# A nanobody against a bacterial acyl-CoA thioesterase

The surface covered by this nanobody lies on an acyl-CoA thioesterase from Pseudomonadota. It combines short stretches of strand, their neighboring loops and the edge of a helix.

Target sequence: MKTHIHRLHVEWGDADPARIVFYPRYFAWFDAGTRHLWESVGIDMRTIFDQHGVVGIPIAEANAKFLSPSKFGDVIEIHSSIPEWGEKHFLVTHKVFNAGVQAVEGYERRVWAAERPDKPGRLKALPVPDEIRKLFE

Starting nanobody: EVQLVESGGGLVQAGGSLRLFCAASGFTVSDYHMAWLRQAPGKRREWVALIMRNGRPIYAKSVKDRFTISRDNAKNTVSLQMNSLKPEDTAIYFCAKDSTDDFGDYDSWGQGTQVTVSS

Co-folded model of the target and the binder:
Amino acid sequence: MKTHIHRLHVEWGDADPARIVFYPRYFAWFDAGTRHLWESVGIDMRTIFDQHGVVGIPIAEANAKFLSPSKFGDVIEIHSSIPEWGEKHFLVTHKVFNAGVQAVEGYERRVWAAERPDKPGRLKALPVPDEIRKLFE
Amino acid sequence: EVQLVESGGGLVQAGGSLRLFCAASGFTVSDYHMAWLRQAPGKRREWVALIMRNGRPIYAKSVKDRFTISRDNAKNTVSLQMNSLKPEDTAIYFCAKDSTDDFGDYDSWGQGTQVTVSS
Repeated sequence: MKTHIHRLHVEWGDADPARIVFYPRYFAWFDAGTRHLWESVGIDMRTIFDQHGVVGIPIAEANAKFLSPSKFGDVIEIHSSIPEWGEKHFLVTHKVFNAGVQAVEGYERRVWAAERPDKPGRLKALPVPDEIRKLFE
Repeated sequence: EVQLVESGGGLVQAGGSLRLFCAASGFTVSDYHMAWLRQAPGKRREWVALIMRNGRPIYAKSVKDRFTISRDNAKNTVSLQMNSLKPEDTAIYFCAKDSTDDFGDYDSWGQGTQVTVSS
């Protein structure tokens, strides 16, 4: 199972007036962690979806458990991996570490999705190509 | 009780053609998206084709222009016409009833039918 570590500095704009991370930032960081994970296995995120006739990997479900706060100036690590594959979806798990302590855990359930030809703006999940899934094994 | 029974598999020479059939019972095929999937030895099941409720097909890139999915609402069947067959098309082929939820997994599928393409 492939794991990617995305390291970042908590910036002033990431924190609320109480000087802790504004919680929606973690979901933005999960999304970035997923992108970095995919790129780390050789996927070009700008072209791969068009090459397969899909629009992308939209989120069907996302969740986070906040165990301890992080602050402006902290260096955090987002550890991302895909432990579970379904036919049309996969589970991306994220663990956030701050100075070696797990501060947040969460996940994104994502689908391999194309636009519906009969309803513009609507998406239909399709099976994940085997050649994509195998990159993460 | 929902049941899907695939048939029409067999041995065929490369470049040949074969037509698969899926007989459905316990539901009306036109009420659901219906799919064909396949599983080659030592590989995960992969998607081949989808026919949407409105009759529109979607194909995997590897079979586009060679395979045609269709359905016969009077017989409550789905079929897959396979032309220009290649050895890499060798697999067990499964018919599947798709979820009514656009993001949902397949609800059920049959036991499959073997297709073997010799070089």

All structures and binding effects described here are computed, not measured. Numbering is sequential along each chain, not by an antibody scheme. Each step makes substitutions in the working design, the best binder so far, and is compared with it.

## 1. H33Y and F103M

Carrying H33Y and F103M, the binder forms a stronger predicted interaction than the starting design, which has no reliably modelled pose. Y33 in CDR1 now rests against target K124, while M103 in CDR3 meets target V111 and L123. Methionine plausibly suits these nonpolar partners, although either substitution could supply the gain. Both are kept.

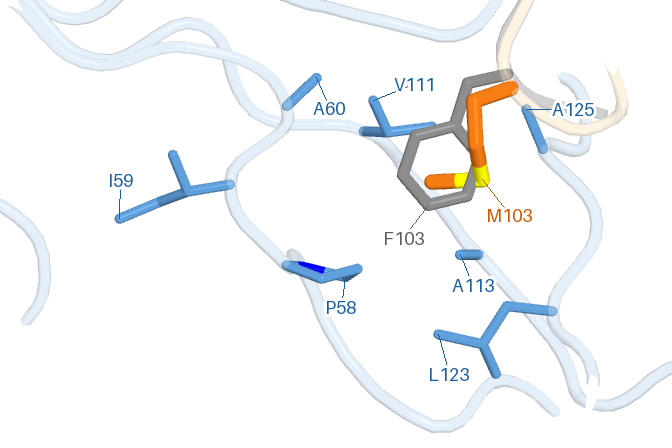
F103M near target V111 and L123, with the old side chain gray, the new one orange and target residues blue. Each close-up shows one of several predicted models, with close polar atoms joined by dashes; the description keeps to bonds found in a majority of the models.

## 2. R53K and G104T

The pair R53K and G104T is predicted to impair binding. Position 53 in CDR2 still holds a positive charge near target R116, and position 104 keeps its backbone hydrogen bond to target K88. Elsewhere, contacts shift both ways, and a lost salt bridge between binder D102 and target R116 may contribute to the decline. Neither is kept.

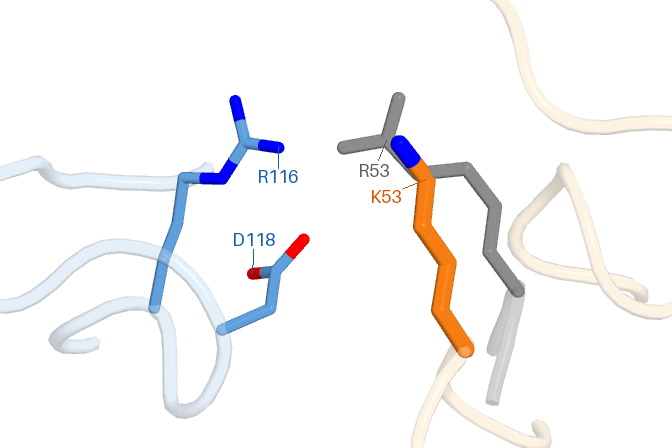
R53K beside target R116 and D118.

## 3. L50Y and D98E

The predicted consequence of L50Y and D98E is greatly weakened binding. Beforehand, L50 grazes target L126 and D98 forms salt bridges with target K88 and K124; afterward, the binder cannot be placed reliably. Glutamate's extra length may misplace the charge, or tyrosine may crowd the interface. The working design stands.

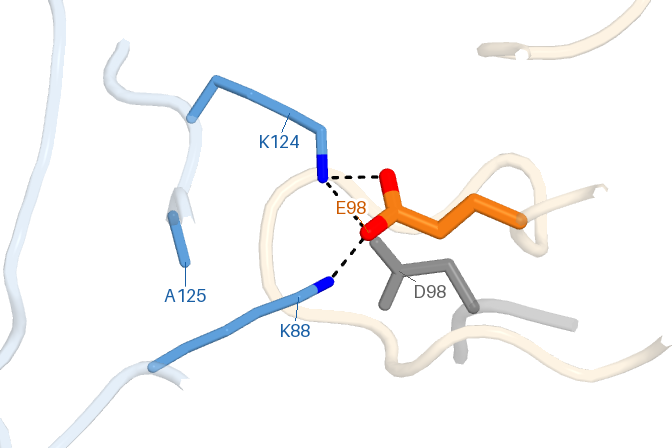
D98E beside target K88 and K124.

## 4. Y33D and D102A

With Y33D and D102A, the modelled interaction is weaker, and its geometry is uncertain. The substitutions remove the ring lying on target K124 and the carboxylate paired with target R116. Either loss could matter, and both substitutions are dropped.

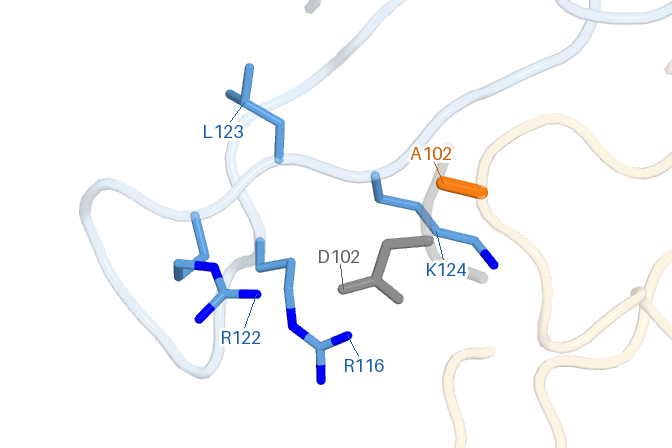
D102A with target R116, R122, L123 and K124.

## 5. M103Y

M103Y improves predicted binding. Where methionine touches target V111 and L123, tyrosine covers target P58, A60 and V111, suggesting that the ring fits this nonpolar patch better. Binder S99 and D101 also gain backbone hydrogen bonds to target K124. Y103 joins the working design.

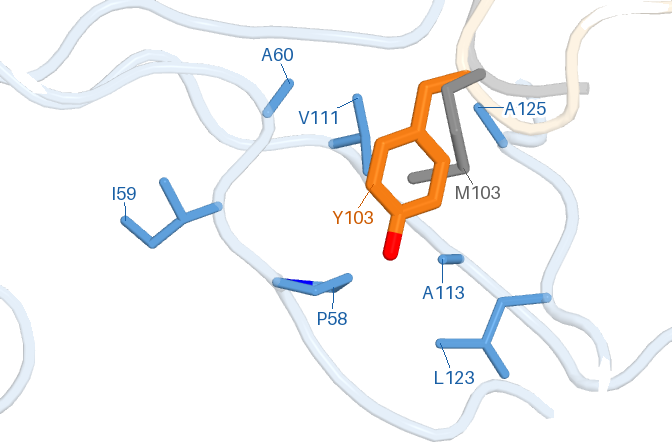
M103Y among target P58, A60, V111 and L123.

## 6. S99G and T100D

The computed result of S99G and T100D is strengthened binding. G99 preserves the backbone hydrogen bond to target K124, while D100 makes one to target R116, which threonine only brushes. Glycine's flexibility may help the loop settle, and another acid may suit the basic surroundings. Both are carried forward.

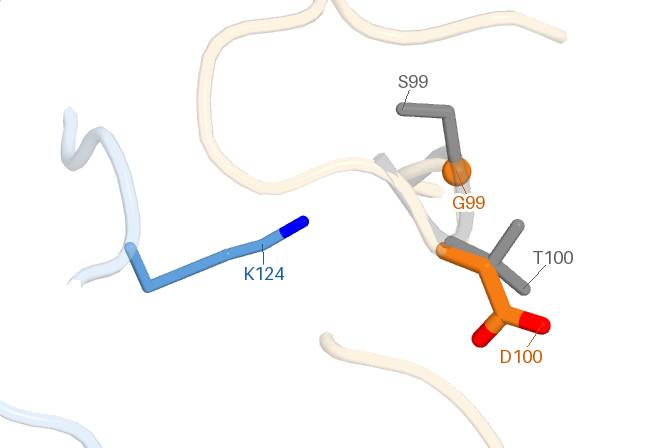
S99G and T100D near target K124.

## 7. Y33W and D102A

Bearing Y33W and D102A, the binder is expected to hold the target far more weakly. W33 contacts target K124 and L126, as tyrosine does. A102 retains the main-chain hydrogen bond with target A125 but loses the salt bridges to target R116 and R122 and the packing on L123. Those losses are the likelier cause, though D102A is not tested alone. Neither is kept.

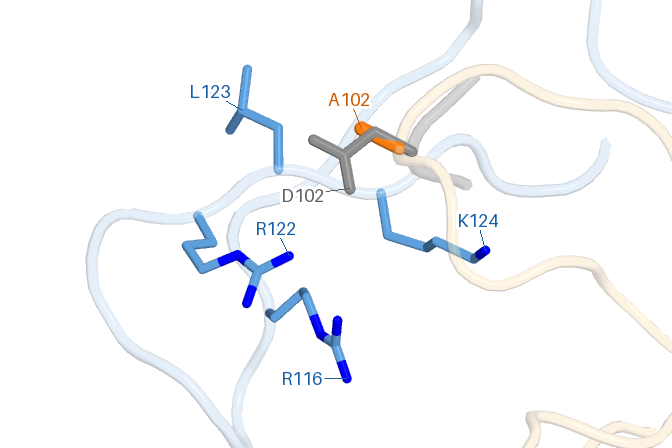
D102A beside target R116, R122 and L123.

## 8. D102I and Y103D

Together, D102I and Y103D severely impair predicted binding, leaving no dependable pose. A hydrocarbon replaces the acid facing target R116 and R122, and an acid replaces the ring on target P58, A60 and V111. Both seem chemically mismatched, and both are discarded.

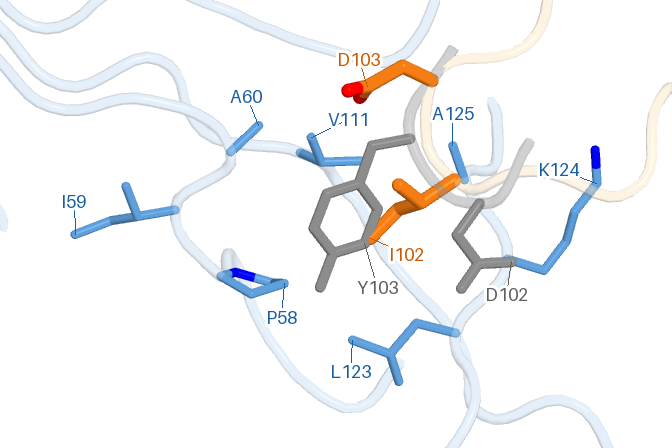
D102I and Y103D near target P58, A60, V111 and L123.

## 9. Y33F and N54D

The modelled consequence of Y33F and N54D is much weaker binding. F33 stays on target K124 but loses target L126. D54 packs on target P117, which asparagine merely skims, perhaps bringing its charge unfavorably near target D118. These modest changes do not clearly explain so large a drop. The working design is unchanged.

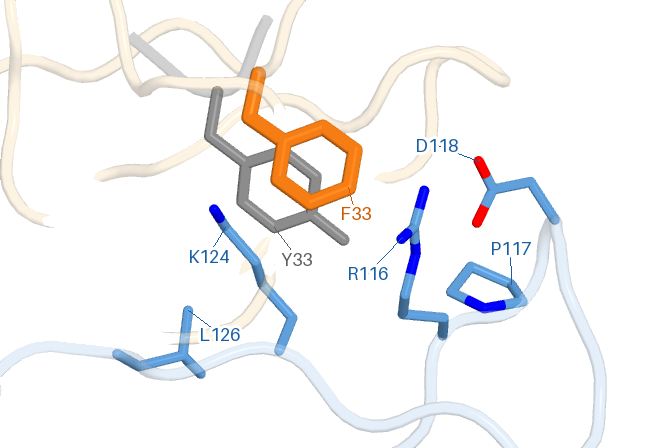
Y33F near target K124 and L126.

## 10. N54S and Y103L

With N54S and Y103L, the binder makes a weaker predicted interaction. S54 gives up the faint contact with target P117. L103 lies against target L123 and K124 instead of P58, A60 and V111, and binder G99 and D100 lose backbone hydrogen bonds. Leucine may be too short to seat the loop on that patch. Neither is retained.

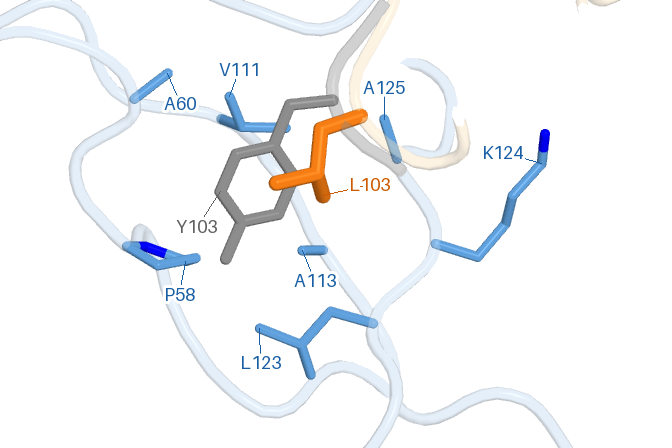
Y103L with target P58, A60, V111, L123 and K124.

## 11. N54I and I58L

Combining N54I and I58L improves computed binding. I54 turns a glancing contact with target P117 into packing on both P117 and D118. Binder L58, like the isoleucine before it, hardly reaches target L126. The contacts point to position 54, without isolating its effect. Both enter the working design.

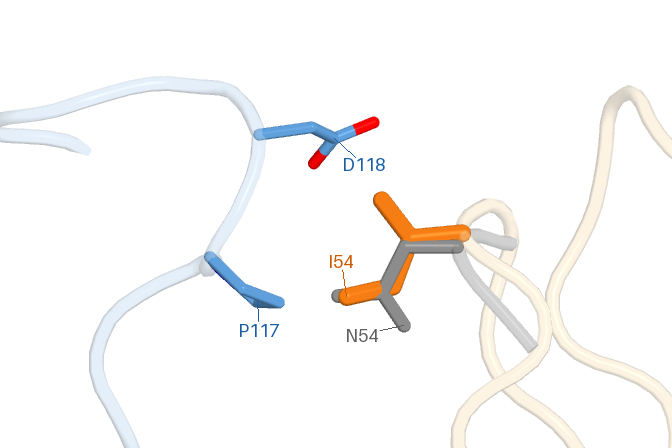
N54I beside target P117 and D118.

## 12. R56W and Y103W

The expected result of R56W and Y103W is weakened binding. Yet W56 packs on target P117, which arginine only grazes, and W103 adds target I59 to tyrosine's partners. Binder G99 and D100, however, lose their backbone hydrogen bonds to target K124 and R116, so the extra bulk may displace CDR3. Both are set aside.

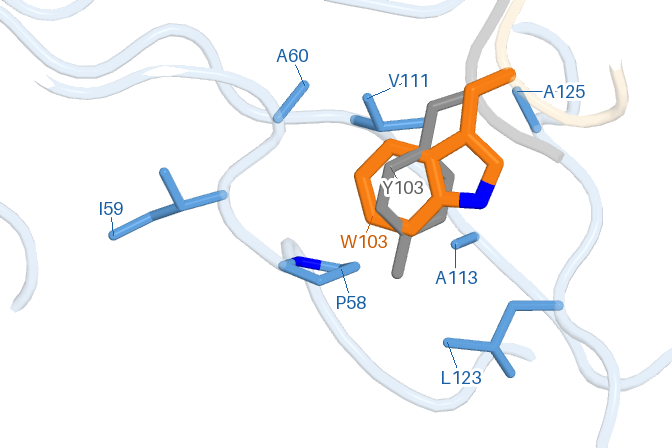
Y103W among target P58, I59, A60, V111 and L123.

## 13. D98L

Carrying D98L, the binder forms a far weaker predicted interaction. Leucine lies against target K88 and K124 but cannot replace aspartate's salt bridges to them. Since this substitution comes alone, it is good evidence that charge pairing matters here. D98 stays.

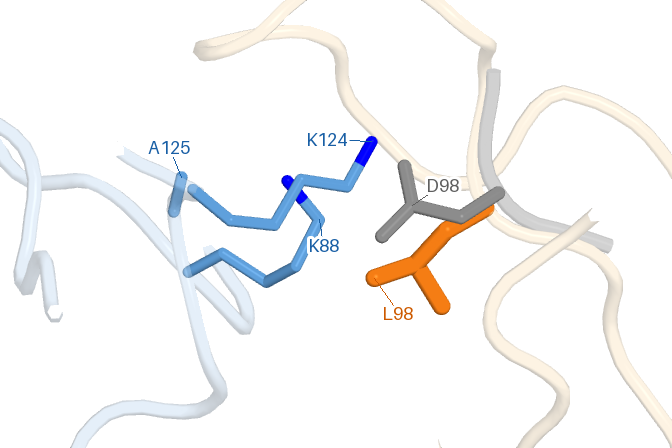
D98L beside target K88 and K124.

## 14. D105E

D105E leaves predicted binding about where it is. Aspartate hydrogen-bonds to target H89, whereas glutamate packs along target E87, K88 and H89 and bonds to their backbone. The added contacts bring no clear benefit, perhaps because ordering a longer side chain has a cost. The working design keeps D105.

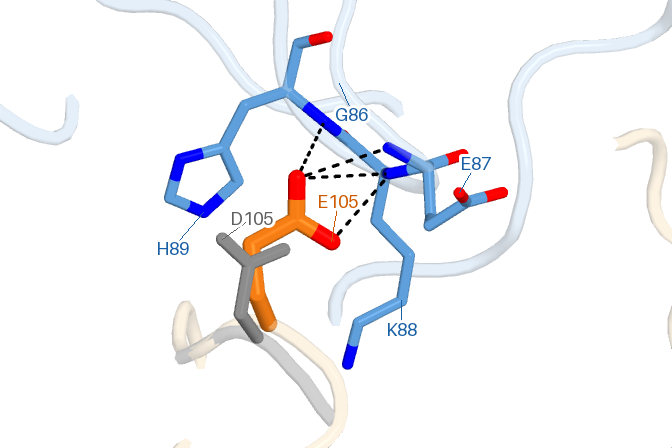
D105E alongside target E87, K88 and H89.

## 15. M52R and Y106D

The computed consequence of M52R and Y106D is sharply weakened binding, with no trustworthy pose. In the working design, M52 rests on target P117, and Y106 on target E87 and K88. Both contacts are put at risk by charged replacements, and D106 might repel target E87. Neither is adopted.

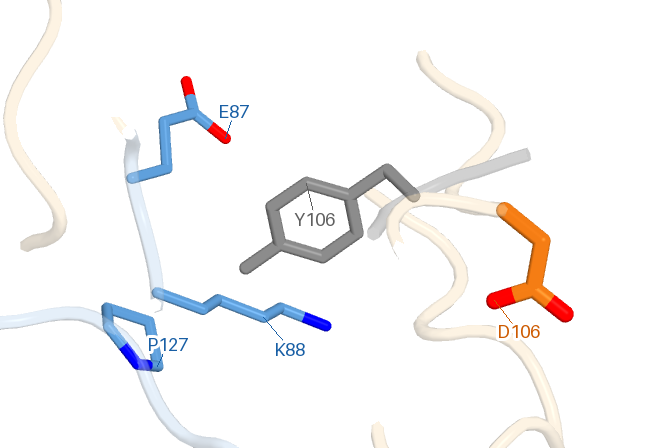
Y106D near target E87, K88 and P127.

## 16. R53K and Y106R

With R53K and Y106R, the modelled interaction is far weaker, and no pose is dependable. Lysine could in principle preserve R53's salt bridge to target D118, while R106 removes the ring from target E87 and K88 and might repel the latter. R53K also appears in step 2, so the decline cannot be assigned to position 106 alone. Both are dropped.

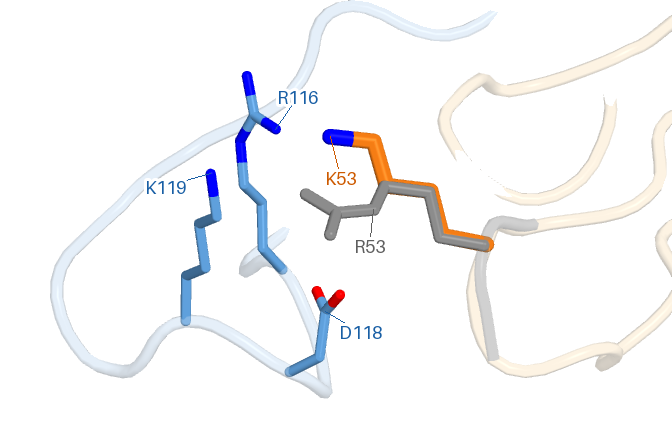
R53K laid onto the earlier design's pose, near target R116, D118 and K119.

## 17. R53W and D98Y

Pairing R53W with D98Y greatly impairs predicted binding, and the binder's placement becomes uncertain. Neutral rings cannot reproduce the salt bridges from R53 to target D118 or from D98 to target K88 and K124. The result agrees with step 13, and neither is kept.

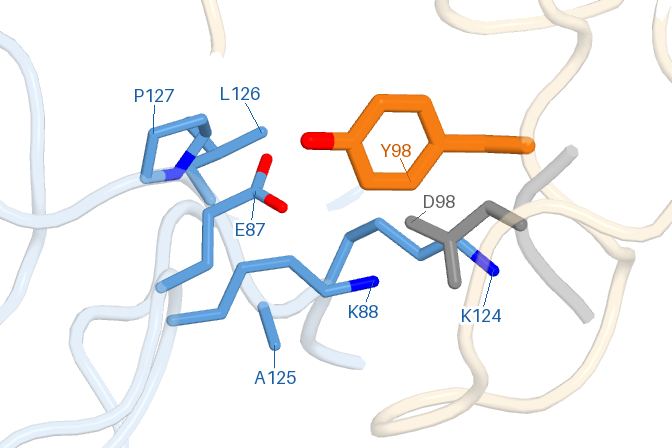
D98Y near target E87, K88 and K124.

## The final design and what the target favors

The best design is the one from step 11. It differs from the start by H33Y, N54I, I58L, S99G, T100D and F103Y, has a confidently modelled interface, and is predicted to bind far better.

Final nanobody: EVQLVESGGGLVQAGGSLRLFCAASGFTVSDYYMAWLRQAPGKRREWVALIMRIGRPLYAKSVKDRFTISRDNAKNTVSLQMNSLKPEDTAIYFCAKDGDDDYGDYDSWGQGTQVTVSS

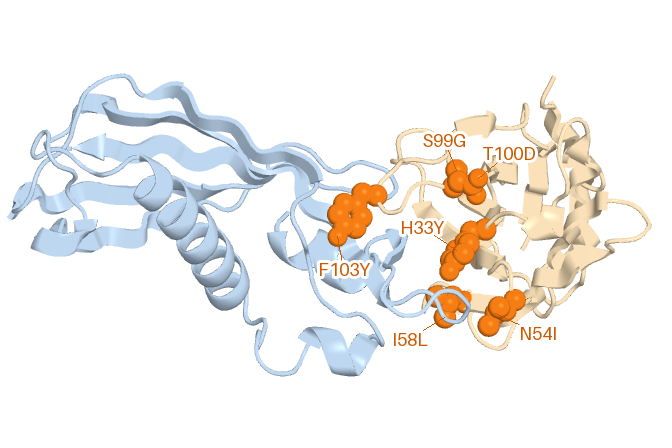
The final complex, with the target pale blue, the binder pale orange and side chains that differ from the start as orange spheres.

The predictions favor an acidic CDR3 against the target's basic residues. Binder D98 pairs with target K88 and K124, and binder D102 with target R116 and R122, while G99, D100 and D101 in the same loop add backbone hydrogen bonds. At binder position 103, tyrosine is preferred for the nonpolar patch of target P58, A60, V111 and L123.

Around this core, the favored design supplies packing: Y33 on target K124 and L126, Y106 on target E87 and K88, and the hydrophobic M52 and I54 on target P117. These preferences are less certain because they come from paired substitutions. Binder position 105 accepts either acid.

The predictions argue against removing the acids at binder positions 98 and 102, putting charges in place of the packing tyrosines, and adding bulk at the expense of CDR3's backbone hydrogen bonds.